Tuning a minibinder against a Kaiserbacteria dehydratase

The starting design is an 89-residue minibinder that lays its first strand alongside a strand of 4a-hydroxytetrahydrobiopterin dehydratase from Candidatus Kaiserbacteria, while its second and third helices rest on a neighboring target helix.

Target sequence: MKKKLSKKELDNELRSLTHSWKFNTAHTSITLTFDHIGYIDALILVSKLVVYAEVHQQSPIITLNRDKIKISILALDKVGLTKEIFNFARLIDRLPLSTVTKRR

Starting binder: EDLTIQIRIERDKNGKGHIRLNVESSADLEELARELIPLLAKAKKNPWYKKFIKEIIEFVEENPDTEDDLEEFILALLLVVAAATAKNQ

Backbone model:
Amino acid sequence: MKKKLSKKELDNELRSLTHSWKFNTAHTSITLTFDHIGYIDALILVSKLVVYAEVHQQSPIITLNRDKIKISILALDKVGLTKEIFNFARLIDRLPLSTVTKRR
Amino acid sequence: EDLTIQIRIERDKNGKGHIRLNVESSADLEELARELIPLLAKAKKNPWYKKFIKEIIEFVEENPDTEDDLEEFILALLLVVAAATAKNQ
Repeated sequence: MKKKLSKKELDNELRSLTHSWKFNTAHTSITLTFDHIGYIDALILVSKLVVYAEVHQQSPIITLNRDKIKISILALDKVGLTKEIFNFARLIDRLPLSTVTKRR
Repeated sequence: EDLTIQIRIERDKNGKGHIRLNVESSADLEELARELIPLLAKAKKNPWYKKFIKEIIEFVEENPDTEDDLEEFILALLLVVAAATAKNQ
């Protein structure tokens, strides 16, 4: 859990993600933004994120505006971004946001 | 009217999560609360409300380590967002 990842490992982990996650400049956080999301889909996504965060002991910062969601996962201490943080981001990548909307 | 909701999870020394909800709106939050009751009654009859609740309950049941107060938080969040966006109905 508390193993510091090298710069090469961080780059590899980010490349493994399917959505457009981005590092901050200091490489202490990753952030994903969804634009043009309906408020129903946003509520479903936020609710699932909160459940996943509790189960996987993660502490994302989720910001919801009317048509945008921003998800930030910060390194908790001086260890930096850990494998568990990227595992959590991969869970978020797998959430079927648009599929839920289109089941009508 | 702009609505911004920020959700944070703070963990105590035992690892238990405590959810913090910050709501910022150009509208008065008390006025939003007063508009909530009619929207709650209307929302309970809307098919997406039933679908949303069903999906979240099933997701929680598949993840058994979740706390019961997460359901109350999720419902409160749903009601705040529904109240703020009701004019889009």

Binder I5 and I7 form backbone hydrogen bonds with target L64 and I62, and binder R11 makes a salt bridge with target E54. Binder W48, F52, F59 and L77 help cover the target helix. All structures and outcomes here come from computational prediction of the interface, not from measurement.

What do I5Y and G17R do together? Binder I5 pairs with and packs against target L64, while G17 grazes target E54. Predicted affinity is lower, and no reliable pose emerges to show which mutation is responsible. The starting design remains the current lead.

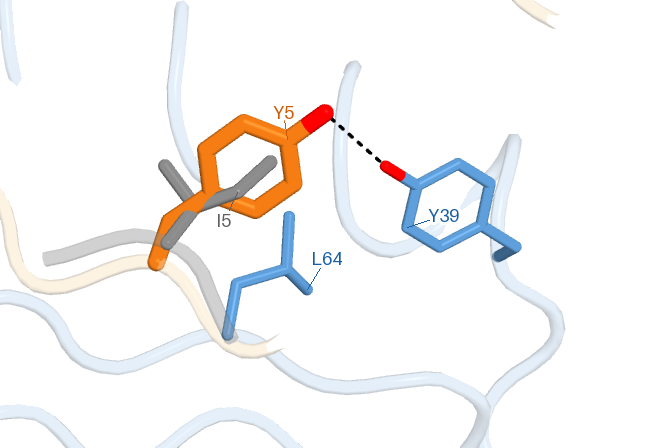
I5Y near target Y39 and L64, with the old side chain gray, the new one orange and target residues blue. Here and below, any dashes link polar atoms that lie close in one sampled model; the text counts only contacts that most of the models share.

How about E1Q with E67S? Binder E1 brushes target R66, and E67 has no lasting contact. The modelled interaction is about the same, so neither is kept. Q1 hydrogen-bonds to target R66 through its backbone and S67 grazes target E54, but binder G15 loses its bond to target Q57, perhaps offsetting the gain.

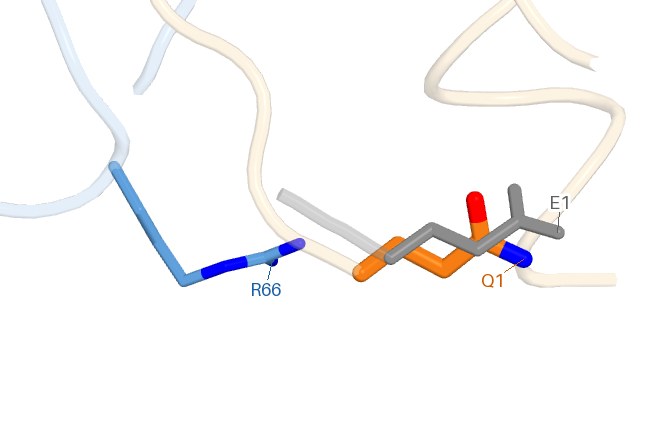
E1Q beside target R66.

What happens with I19H and K51Q? Binder I19 packs against target V50, and K51 just reaches target V100. The pair is computed to be unfavorable and is dropped. No dependable pose results, though polar histidine may suit a valine neighbor less well than isoleucine does.

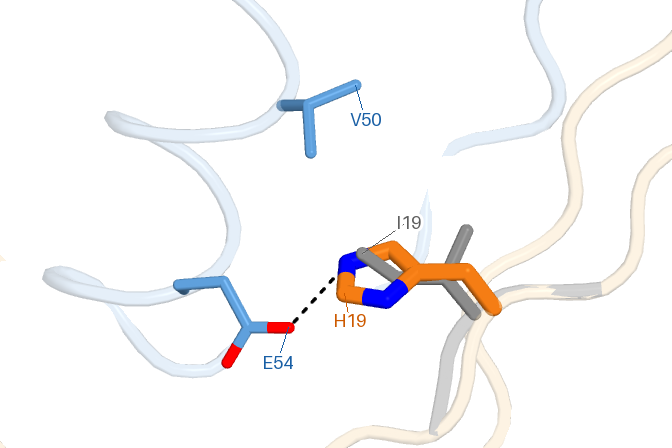
I19H with target V50 and E54.

What comes of I5Y, F52T and F59Y? Binder I5 lies against target L64, F52 against target L43 and I44, and F59 against target K48, V51 and Y52. The modelled interaction gets weaker, and the current lead stands. The pose is uncertain, but replacing F52 with a small polar residue plausibly sacrifices hydrophobic cover.

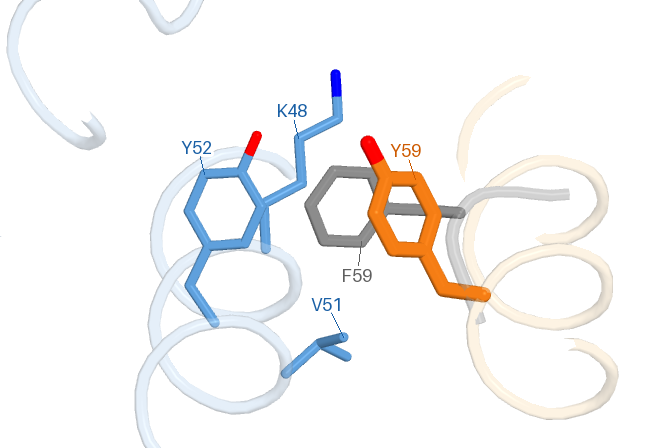
F59Y, overlaid on the earlier pose, with target K48, V51 and Y52.

How do I5V and I9W fare? Binder I5 packs on target L64, while I9 offers a backbone hydrogen bond to target S59. Predicted affinity holds level, and neither is adopted. W9 spreads across target V50, A53, S59, P60 and I62 and hydrogen-bonds to target E54, suggesting room for a ring. However, V5 keeps only its backbone pairing, and binder G15 lets go of target Q57.

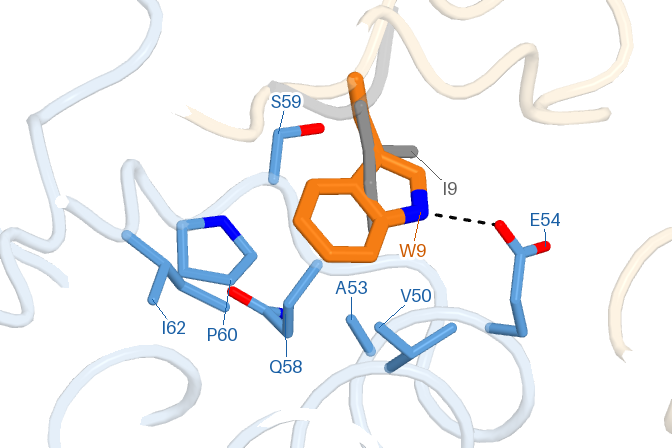
I9W among target V50, A53, E54, S59, P60 and I62.

What follows from F59Y, L70F and T85A? Binder F59 covers target K48, V51 and Y52, while L70 and T85 skim target V50 and Y39, respectively. The step is computed to be neutral and is set aside. The binder shifts, placing Y59 on target V51 and E54 and A85 on target Y39, with F70 making no steady contact. Binder L3 bonds to target N65, but binder E55 loses its salt bridge to target K48, so gains and losses may cancel.

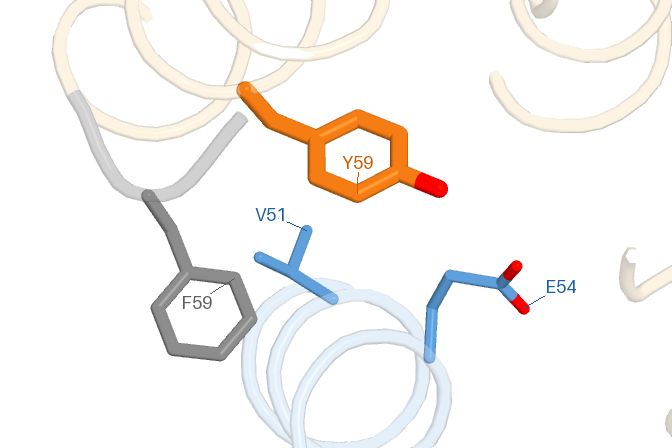
F59Y with target V51 and E54, the old binder overlaid on the new pose.

What about D2E, T4A and K51L? Binder D2 forms a salt bridge with target R66, T4 lightly touches target T63, L64 and N65, and K51 grazes target V100. Predicted affinity falls, and the mutations are discarded. Without a trustworthy pose, the cause stays open.

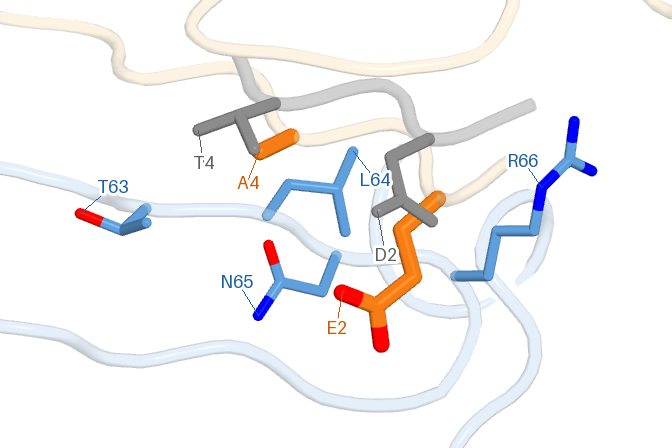
T4A and D2E near target T63, L64, N65 and R66.

How does D2E behave alongside V81I? Binder D2 pairs with target R66, and V81 packs on target Y39 and L43. The modelled interaction hardly changes, so the current lead stays. E2 loses the salt bridge and I81 has no steady contact, while binder I9 gains packing on target V50. Those lost contacts may therefore be dispensable.

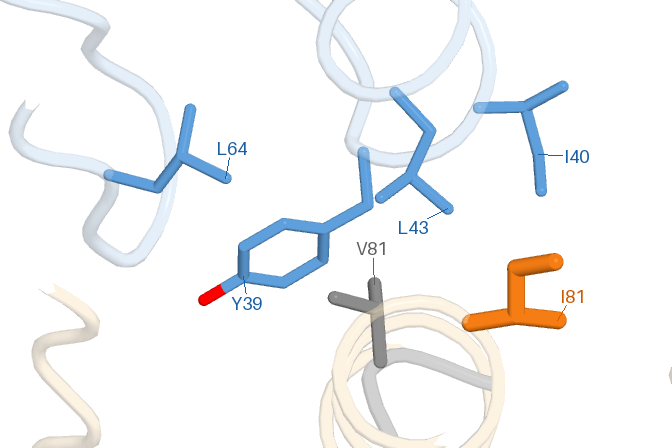
V81I with target Y39, I40, L43 and L64.

What do D2E, Q6R, I9M and G17A bring? In that order, the original residues pair with target R66, pack on target I61, bond to target S59 and graze target E54. This combination is computed to be unfavorable and is not kept. It yields no reliable pose from which to read a reason.

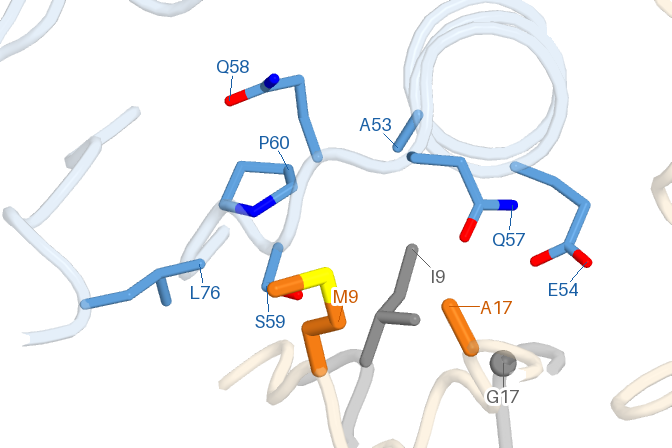
I9M and G17A, overlaid on the earlier pose, near target A53, E54, Q57, S59 and P60.

How do R8Y, G17P, I56T and F59Y play out? Binder R8 rests on target I61, G17 by target E54, I56 on target S47, and F59 on target K48, V51 and Y52. Predicted affinity is lower, leaving the current lead in place. No pose is convincing. Proline lacks a backbone NH and could disturb the binder's second strand, but its effect is not isolated.

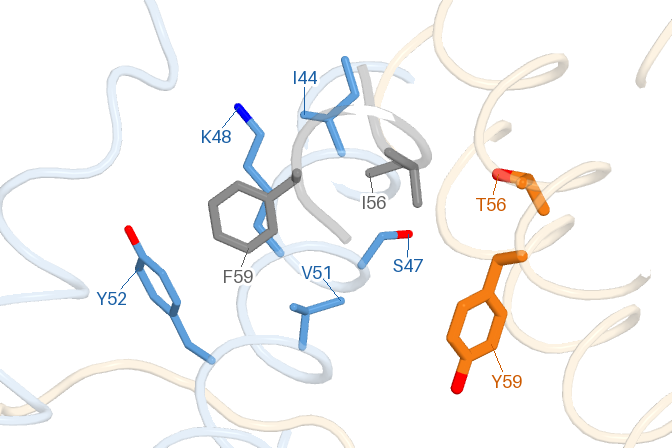
F59Y and I56T, overlaid on the earlier pose, with target I44, S47, K48, V51 and Y52.

What results from I5Y, K50R and F59Y? Binder I5 meets target L64, K50 has no steady partner, and F59 lies over target K48, V51 and Y52. The modelled interaction weakens, and all three are dropped. The pose is too uncertain for contacts to explain why.

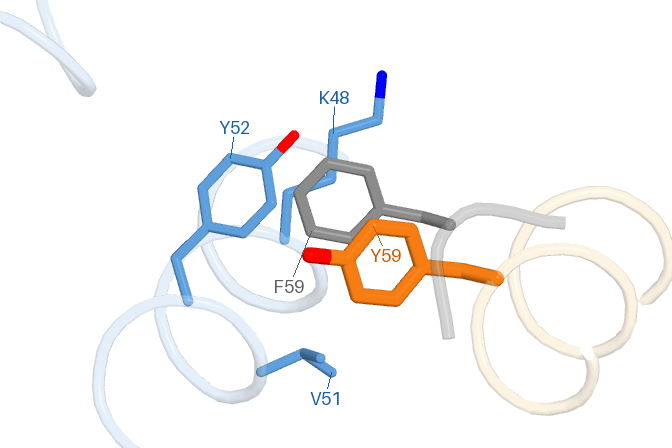
F59Y beside target K48, V51 and Y52.

What happens with I9F, G17R and A86L? Binder I9 bonds to target S59 through its backbone, G17 grazes target E54, and A86 has no lasting contact. Predicted affinity is higher, and this becomes the current lead. F9 packs on target V50, A53, S59 and P60. R17 forms a salt bridge with target E54, packs on Q57, and hydrogen-bonds to S59 and the backbones of A53 and Q58, largely taking over from binder R11. L86 makes no steady contact. The ring and arginine may work as a pair, since G17R did not help alongside I5Y.

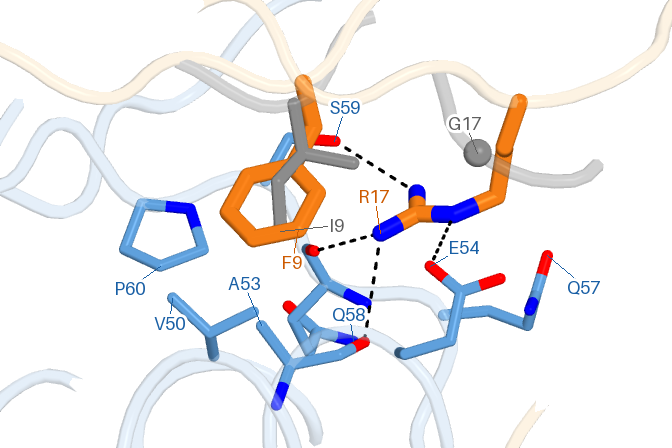
I9F and G17R with target V50, A53, E54, Q57, Q58, S59 and P60.

What do the charge reversals E30K and K54D do? Neither binder residue steadily touches the target. The modelled interaction is essentially unchanged, and neither is retained. The replacements also stay out of contact, which likely explains the indifference.

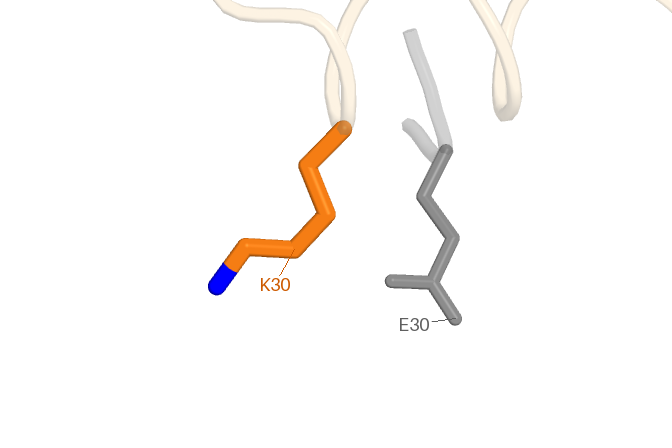
E30K, with the old binder overlaid on the new pose and no target residue close enough to draw.

How do V81L and A82G turn out? Binder V81 starts out against target Y39 and L43, while A82 has no steady contact. The step is computed to be favorable, and both join the current lead. The pose shifts: L81 packs on target S47, and G82 skims target S47, K48 and V51, perhaps allowing a closer approach because it has no side chain. The binder's first helix now engages, with E31, E35 and L39 meeting target R66, Y39 and I40, respectively. Binder W48 and F52 release target I40 and L43, and binder I5 stops packing on target L64.

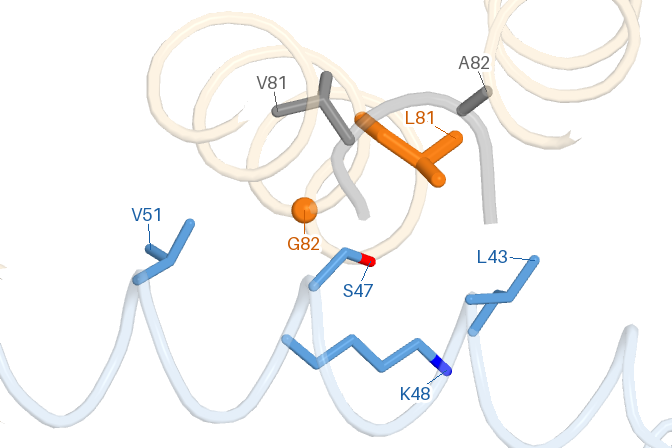
V81L and A82G with target L43, S47, K48 and V51, the old binder overlaid on the new pose.

What comes of D2N, V23A and E35D? In this pose, binder D2 and V23 lack steady contacts, while E35 packs on target Y39. The modelled interaction gets stronger, and all three carry forward. D35 keeps that packing and adds a hydrogen bond to target Y39, possibly because its shorter side chain positions the carboxylate better. Binder L3 also gains a backbone bond to target N65. N2 and A23 make no steady contact, though indirect contributions remain possible.

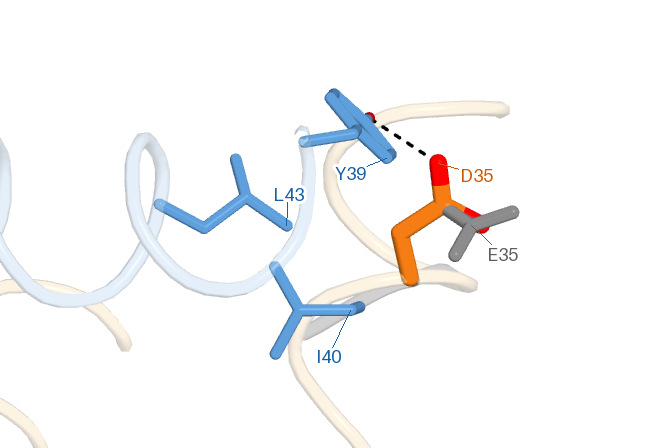
E35D near target Y39, I40 and L43.

What about R11Y with L79R? Binder R11 hydrogen-bonds to target Q57, and L79 packs on target V50 and V51. Predicted affinity stays about level, so the current lead holds. Y11 merely brushes target S59. R79 forms a salt bridge with target E54 as binder R17 loses its own, suggesting that the arginines compete for one partner.

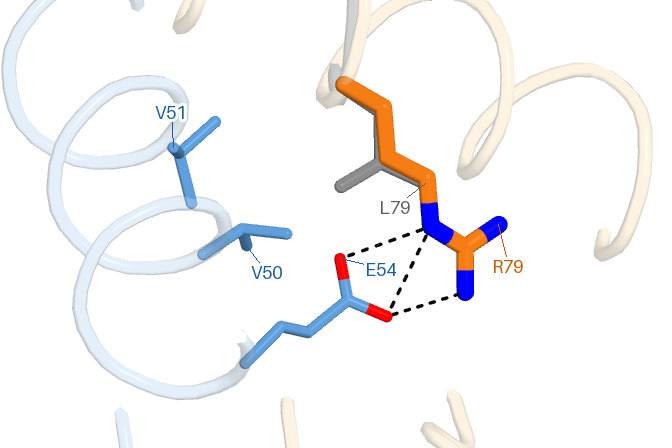
L79R with target V50, V51 and E54.

How do I5L, G82N and A83L fare? Binder I5 pairs with the backbone of target L64, G82 skims target S47, K48 and V51, and A83 grazes target V51. Predicted affinity is much lower, and the step is rejected. L5 gains packing on target L64, but N82 and L83 make no steady contact. The binder shifts, returning its W48 and F52 to their starting partners and losing its L3 bond to target N65 and E31 salt bridge to target R66. Added bulk at 82 and 83 probably obstructs the close fit between helices.

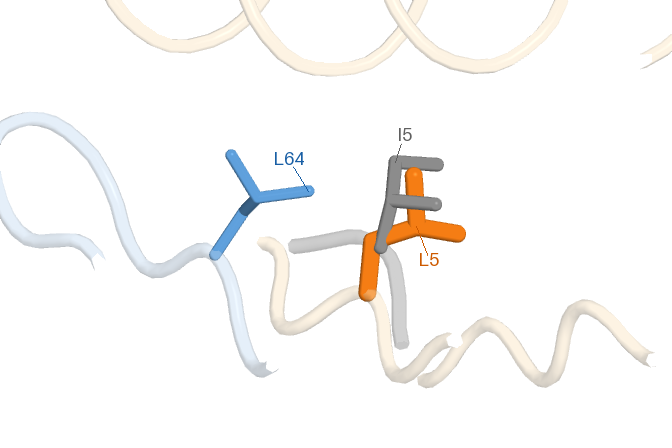
I5L beside target L64.

What do E1D, L3I, I5Y and K54D do together? Binder E1 brushes target R66, L3 packs on target Y39 and bonds to N65, I5 pairs with target L64, and K54 has no steady partner. The modelled interaction strengthens, making this the current lead. D1 gains a backbone bond to target R66, I3 keeps only the N65 bond, and Y5 adds packing on target L64 to its pairing. D54 stays out of contact, and binder E31 loses its salt bridge. The strand may be better seated, though no single mutation can be credited. Given its earlier showings, I5Y seems to depend on its surroundings.

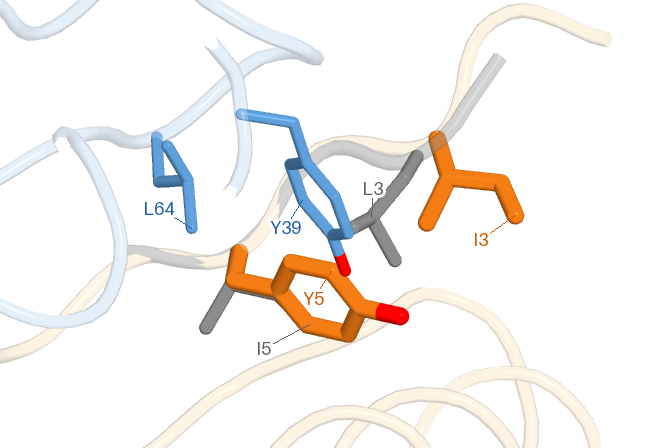
L3I and I5Y with target Y39 and L64.

That design is the best overall, with a confidently modelled interface and far higher predicted affinity than the start.

Final binder: DNITYQIRFERDKNGKRHIRLNAESSADLEELARDLIPLLAKAKKNPWYKKFIDEIIEFVEENPDTEDDLEEFILALLLVLGAATLKNQ

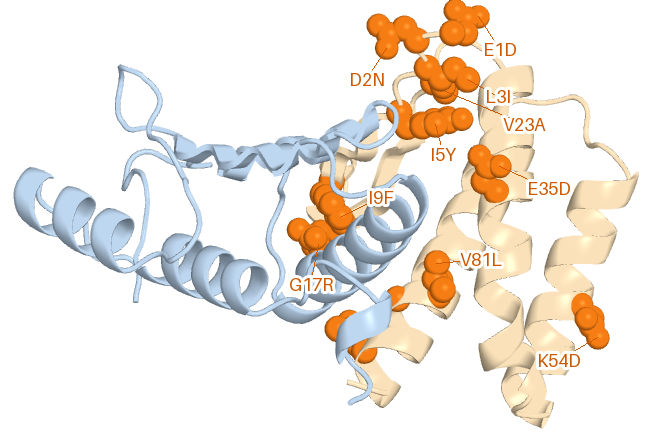
The final complex, with the target pale blue, the binder pale orange and side chains that differ from the start as orange spheres.

What does this target want from a binder? The predictions favor a strand whose positions 5 and 7 pair with target L64 and I62, preceded by a loop that hydrogen-bonds to target N65 and R66. They favor an aromatic ring at binder position 9, over target V50, A53 and P60, together with an arginine at 17 to engage target E54 and the adjoining loop.

Along the target helix, the favored design is mostly hydrophobic: binder L36 and L39 cover target L43, L78 and L81 meet target S47, L79 covers target V50 and V51, and L86 lies on target K48, V51 and Y52. Binder D35 supplies a hydrogen bond to target Y39. Because these mutations came in groups, their individual worth is uncertain. The predictions offer no gain from a second arginine at target E54 or from charge reversals away from the interface, and they argue most strongly for keeping binder positions 82 and 83 small.